The target was SufT, an auxiliary factor in iron–sulfur protein maturation, from the Bacteroidota/Chlorobiota group. Its site was formed mostly by loops, with a few helical residues, and was largely nonpolar with some charged side chains.

Target sequence, possibly one domain of the protein: MSRERTPKEQELFLKLKGVIDPELMVNIIDLGLVYDVKIDEEKNIIHVEMTLTSPGCPMGDMIMEDIKQLIINNYTEYEPDIQLIWNPPWTLENLTEDGKRFLNR

Starting sequence of the 89-residue minibinder: MSRKARRLRRRLFRLLDRAEREASRDPKAFVAIARKLARLFILYRHGVYDVPEEDDENIDVSDVGDVSEYYQNAHIDGVNYVREILEQQ

Folding the sequences together gives this model.
């Protein structure tokens, strides 16, 4: 998590709660899948660094497409750049308290 | 392997068998089962075995919308992955 998110970056981070992992039915913020959001105002690019719960997770393309559409629809001047990373790997420690509750329900 | 781990592993195999039967019969039931399977598998894989007992016979399908071929195929891939991993143990 970036300690120095701008207000616009923080707004986007919160909007990403609208993106659901369709396998787990938990939003990607509460799953802890989003490692960073950065808005490059000079190049008009929005970078999202994220992971998945495992390399075998079949929902990656759906999730990334949902993020792209969210950015296109809400930040129309910006090109989305979604980067999928595997290090560090996702663990249960990535979950927020709400994410733990949602996953164990 | 602990008693709770063995119980959860057996439950996962039962859910796998059901998902595979429903995949061609009832797409909404299949997706609902696949979702439950995915949640329990992640807990099992990370060593969390003390999970609430639930009635797997009456899985709620009310939150499952229309099931496109693409969406169903993604869940089929997930079910196959779970079986592959469990059978390596």
């Amino acid at each position: 998590m970036s300690r120095e998110r701008t207000p616009k970056e923080q707004e986007l981070f919160l909007k990403l709660k609208g993106v659901i992992d369709p396998e787990l039915m938990v939003n990607i913020i509460d799953l802890g899948l989003v490692y960073d959001v950065k808005i490059d105002e000079e190049k008009n690019i929005i970078h999202v660094e994220m992971t998945l719960t495992s390399p075998g997770c079949p929902m990656g393309d759906m999730i990334m497409e949902d993020i792209k559409q969210l950015i296109i629809n809400n930040y129309t001047e910006y090109e989305p750049d979604i980067q999928l990373i595997w290090n560090p790997p996702w663990t249960l420690e990535n979950l927020t308290e709400d994410g733990k509750r949602f996953l164990n329900r | 392997m602990s008693r709770k781990a063995r119980r959860l592993r057996r439950r996962l195999f039962r859910l796998l068998d059901r998902a595979e039967r429903e995949a061609s019969r009832d797409p909404k039931a299949f997706v609902a089962i696949a979702r439950k399977l995915a949640r329990l598998f992640i807990l099992y894989r990370h060593g969390v075995y003390d999970v609430p007992e639930e009635d797997d016979e009456n899985i709620d399908v009310s939150d499952v919308g229309d099931v496109s071929e693409y969406y169903q195929n993604a869940h089929i891939d997930g079910v196959n992955y779970v079986r592959e991993i469990l059978e390596q143990q």

The binder faced the target with helices 2 and 3. All structures and outcomes here were computed rather than measured, and experiments might show different effects. Each step made one or two edits to the binder's parent sequence, the best design up to that point, and was judged against it.

The first step was Y70F, in helix 3, where the tyrosine lay against target M62. With this edit, predicted binding weakened, and the variant could not be placed reliably on the target. Phenylalanine keeps the ring but lacks the hydroxyl, so that polar group may have mattered, although it had shown no hydrogen bond to the target. The parent sequence was retained.

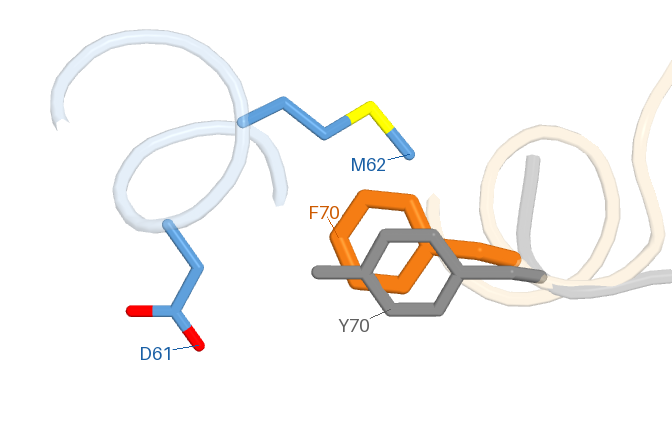
Y70F laid onto the parent's pose near target D61 and M62, with the old side chain in gray, the new one in orange and target residues in blue. Here and below, any dashes link polar atoms that lie close in one sampled model; some don't hold up in repeat predictions, and the text doesn't count them.

N58V changed a loop residue that had no lasting contact with the target. Predicted affinity after the edit stood above that of the parent sequence, and V58 was carried forward. The valine made no steady contact either, but binder H46 gained target T91, and binder R39 was no longer close to the like charge of target R105. A small shift in the binder's position may have eased that repulsion.

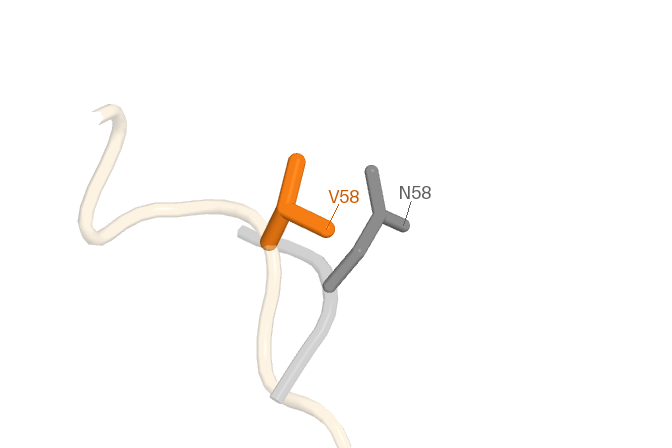
N58V, with no target residue close enough to draw.

The next step combined P52E, at a loop position without steady target contact, and H75F, where the helix 3 histidine touched target E23 and M59. Following these edits, the modeled complex showed improved binding, and both were kept. F75 added target P22 to the histidine's contacts, binder R35 gained target E23, and E52 remained off the interface. A nonpolar ring plausibly suited the proline and methionine, but the credit could not be divided between the edits.

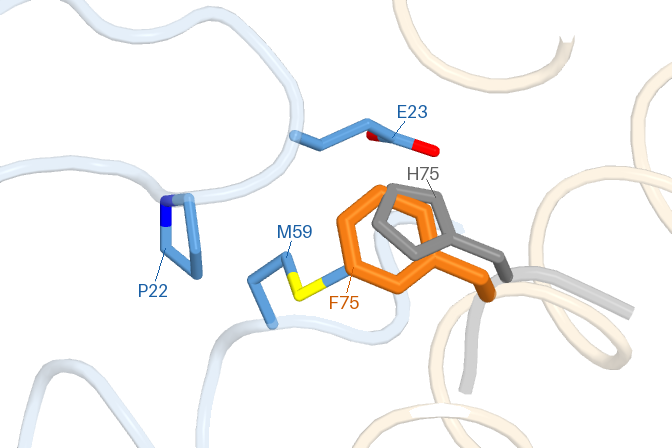
H75F with target P22, E23 and M59.

I85V shortened a helix 3 residue that had no regular partner on the target. In the model it appeared to enhance binding, and it joined the parent sequence. V85 formed no steady contact, so the interface offered no explanation for the gain.

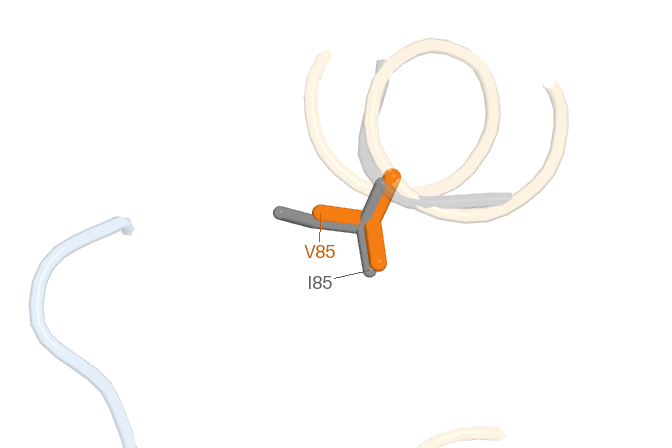
I85V, with no target residue within drawing range.

A38I enlarged a helix 2 alanine that rested against target E23. The model indicated a greatly weakened interface, and the edit was discarded. No dependable binding arrangement emerged, perhaps because a branched side chain could not fit where a methyl group had met the target loop.

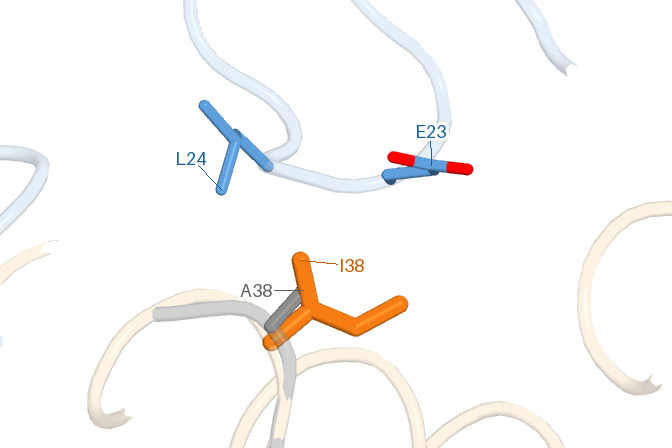
A38I with target E23 and L24.

A38G removed that methyl group from beside target E23, while E54R reversed a loop charge with no steady target contact. Carrying both, the binder was predicted to be far weaker than the parent sequence, which stayed in place. Its position on the target became uncertain. Glycine may have cost both a contact and helix stability, though the charge reversal could also have contributed.

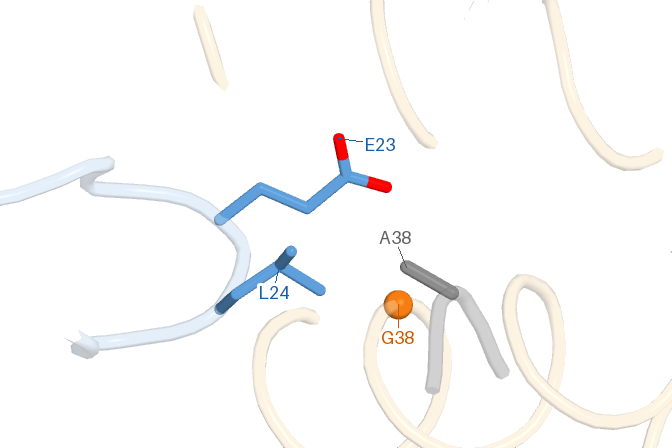
A38G with target E23 and L24.

R35E altered a helix 2 arginine that hydrogen-bonded to the backbone of target P22 and lay along E23 and M25. With this edit, computed binding fell sharply, and the arginine was retained. The model found no reliable placement for the variant. Glutamate cannot donate that hydrogen bond, and its negative charge would probably be repelled by target E23.

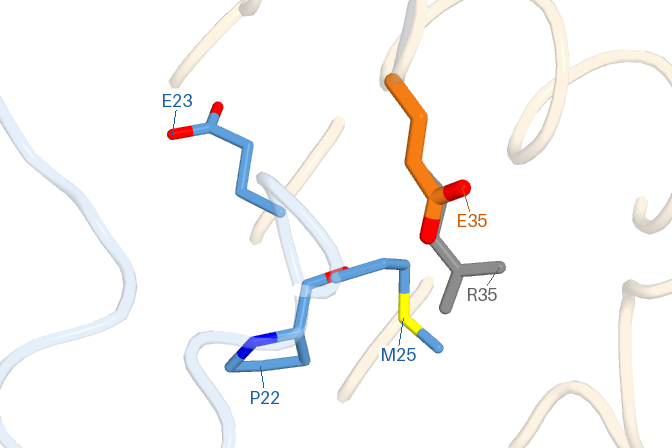
R35E laid onto the parent's pose, with target P22, E23 and M25.

A74G trimmed a helix 3 alanine that touched target M59. Predicted affinity stood far below that of the parent sequence, and the edit was dropped. G74 only grazed target P58, M59 and M62. The methyl group had probably filled a small nonpolar space, and glycine may also have loosened the helix.

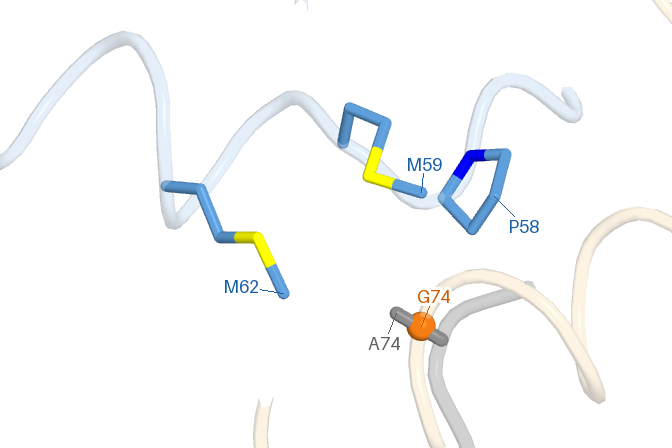
A74G with target P58, M59 and M62.

R39L replaced a helix 2 arginine that leaned on target L103. Following the edit, the modeled complex showed severely impaired binding, so R39 stayed. The variant had no well-defined position on the target. Leucine might seem a natural partner for another leucine, but the arginine's reach or polar tip was apparently needed.

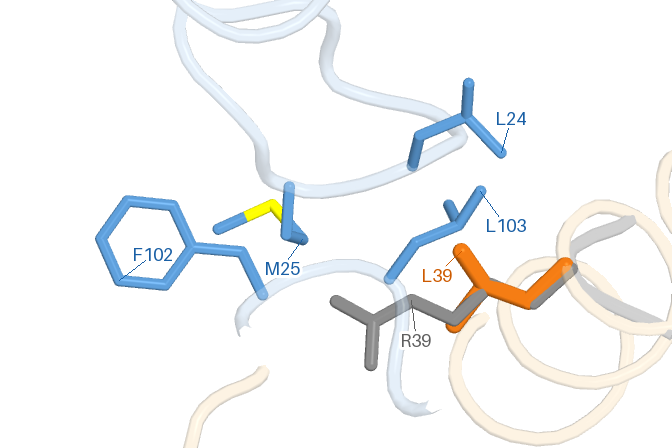
R39L laid onto the parent's pose, with target L24, M25, F102 and L103.

D77R changed a helix 3 aspartate that only brushed target P58. In the model it appeared to impair binding greatly, and it was not kept. No trustworthy arrangement of the complex was found. So faint a contact did not explain the loss, although the added bulk or reversed charge may have disturbed the binder itself.

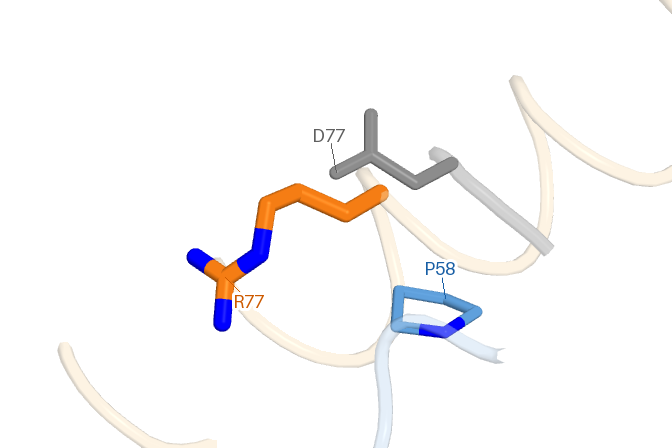
D77R with target P58.

L43A shortened a helix 2 leucine that had no persistent target contact. The model indicated a much weaker interface, and the parent sequence was retained. The variant could not be positioned with confidence. The leucine may have supported the binder's fold or its neighboring contact residues, a role that target contacts would not reveal.

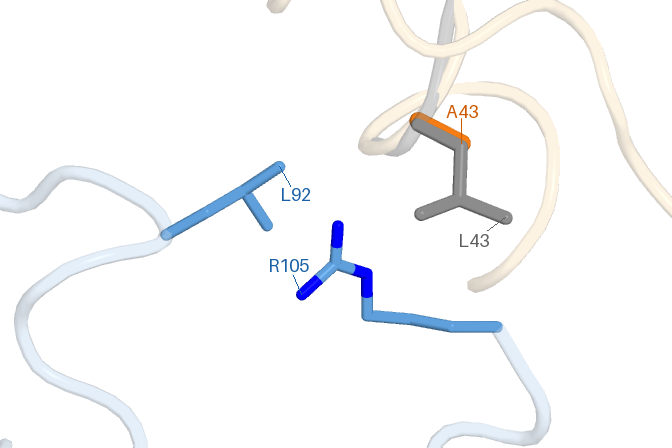
L43A laid onto the parent's pose, with target L92 and R105.

V48L lengthened a loop valine that grazed target L92, and was paired with Y71I, where the helix 3 tyrosine touched target P22 and M62. Carrying these edits, the binder was expected to bind far more weakly, and neither was kept. L48 made fuller contact with target L92, while I71 held M62 but lost P22. Losing a ring that spanned both partners was a plausible cause, though neither edit was tested alone.

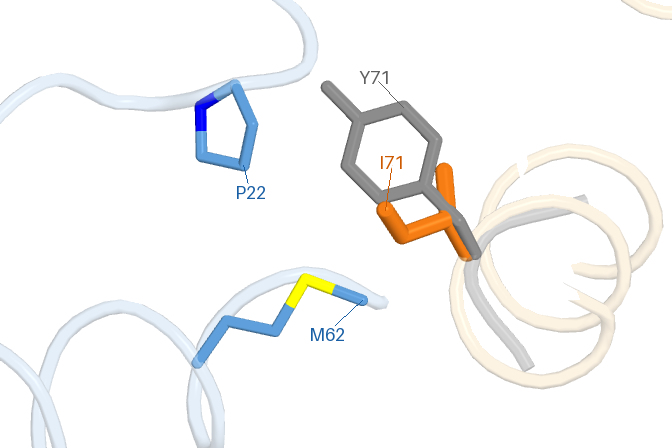
Y71I with target P22 and M62.

A38M returned to the alanine facing target E23. With methionine there, predicted binding weakened greatly, and the alanine stayed. The binder again lacked a reliable placement. Since both flexible methionine and branched isoleucine had fared badly, the space probably had room for little more than a methyl group.

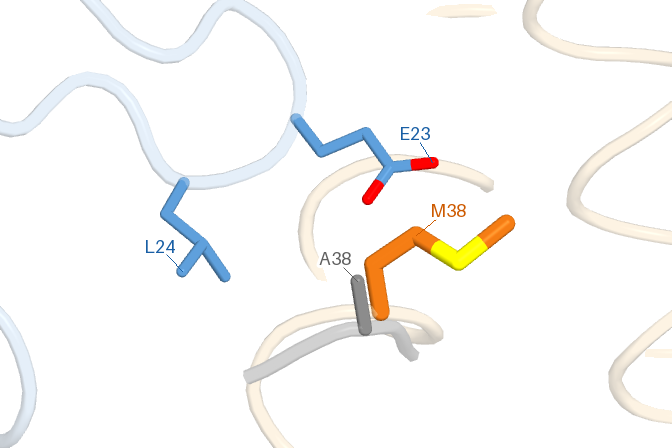
A38M with target E23 and L24.

Y71L and Y81T replaced two helix 3 tyrosines, the first touching target P22 and M62 and the second lying over target G56. Computed affinity stood far below that of the parent sequence, and both edits were discarded. The model could not settle on a bound arrangement. Broad rings probably covered these surfaces better than smaller side chains did, but the separate costs remained unknown.

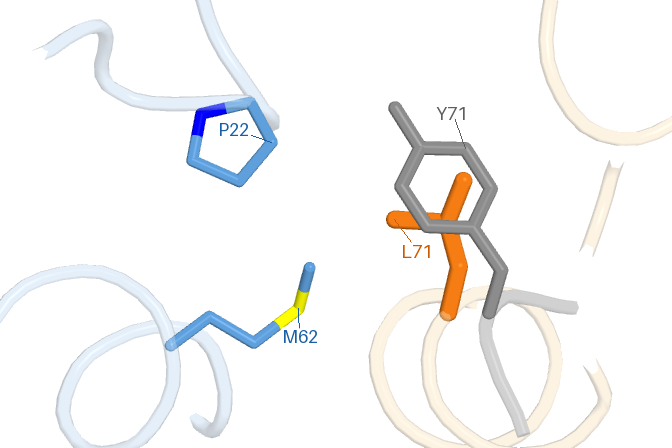
Y71L with target P22 and M62.

H46N changed a helix 2 histidine that contacted target W90, T91 and L92. Following the edit, the modeled complex showed essentially unchanged binding, and the parent sequence was retained. N46 touched only target L92, which suggested that the polar histidine had gained little from its other two contacts.

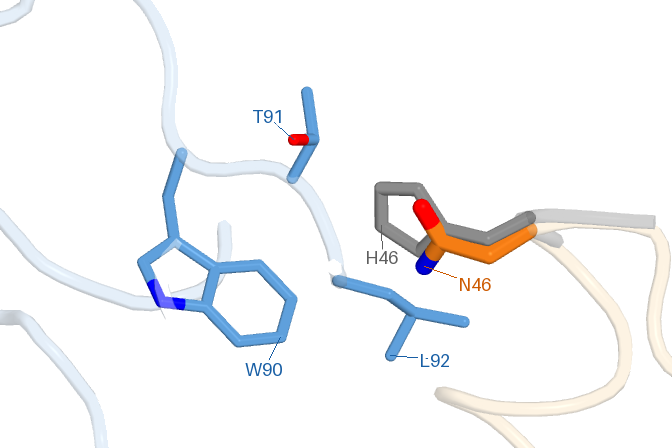
H46N with target W90, T91 and L92.

H46F put phenylalanine in place of the same histidine, against target W90, T91 and L92. In the model it appeared to enhance binding, and it was carried forward. F46 kept all three contacts, and binder R45 gained a hydrogen bond to the backbone of target T53. A nonpolar ring probably matched the tryptophan and leucine better than either polar side chain had.

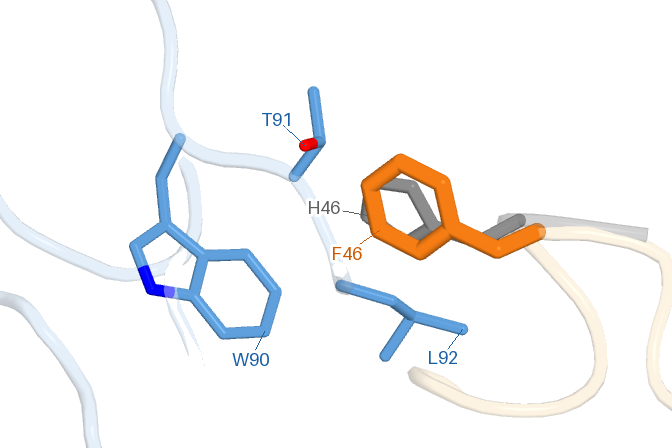
H46F with target W90, T91 and L92.

F75W enlarged the helix 3 ring that touched target P22, E23 and M59. The model indicated a greatly weakened interface, so F75 stayed. W75 retained target E23 and M59 but lost P22, the partner that histidine had also lacked. The larger indole was probably unable to sit as phenylalanine did.

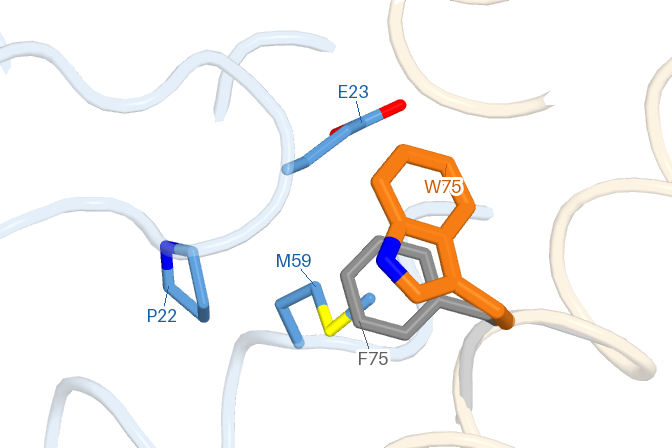
F75W with target P22, E23 and M59.

F46M exchanged the ring facing target W90, T91 and L92 for a flexible chain. Carrying it, the binder was predicted to be much weaker than the parent sequence, and the edit was dropped. M46 held target W90 and L92 but lost T91. Asparagine had also lost that contact with no clear cost relative to histidine, so the loss of phenylalanine's flat, nonpolar face was the likelier reason.

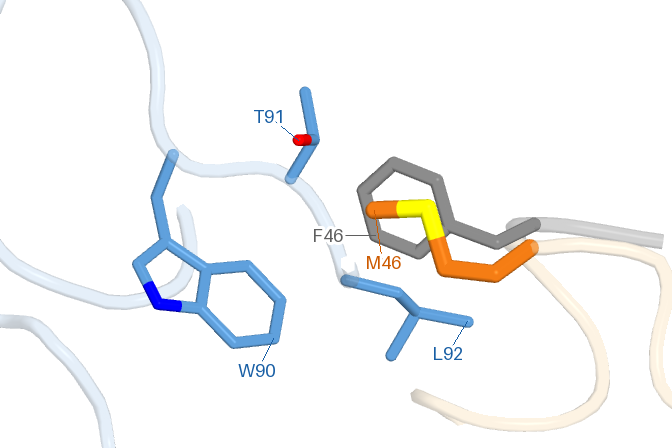
F46M with target W90, T91 and L92.

The best design overall carried H46F, P52E, N58V, H75F and I85V. It was predicted to bind far better than the starting design, and its interface was modeled with confidence.

Final sequence: MSRKARRLRRRLFRLLDRAEREASRDPKAFVAIARKLARLFILYRFGVYDVEEEDDEVIDVSDVGDVSEYYQNAFIDGVNYVREVLEQQ

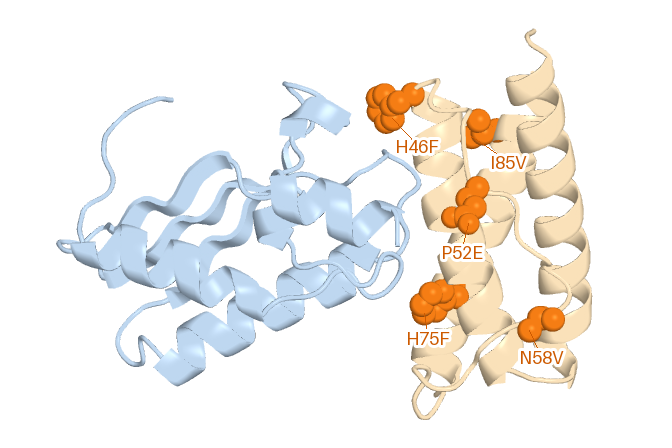
The whole final complex, with the target in pale blue, the binder in pale orange and the side chains that differ from the start as orange spheres.

For this target, the predictions favored a close fit of rings, small side chains and arginines. On binder helix 2, phenylalanine at 46 suited target W90, T91 and L92, while I42, never varied, contacted target L24, T53 and W90. Position 38 needed a side chain as small as alanine. Arginine was favored at 35, beside target E23 and bonded to the P22 backbone, and at 39, which in the final model touched target L103 and bonded to the R105 backbone despite the nearby like charge. Binder R45 added a hydrogen bond to the backbone of target T53.

On binder helix 3, the predictions favored tyrosine at 70 against target M62, alanine at 74 against M59, and phenylalanine at 75 across P22, E23 and M59. The tyrosines at 71 and 81 also appeared worth keeping, though they were changed only in paired edits. The changes to avoid were bulk at 38, glycine at the two contact alanines, an acid at 35, leucine at 39, methionine at 46 and tryptophan at 75. Binder L43 and D77 were also best left alone, since even residues with little or no target contact could greatly affect predicted binding.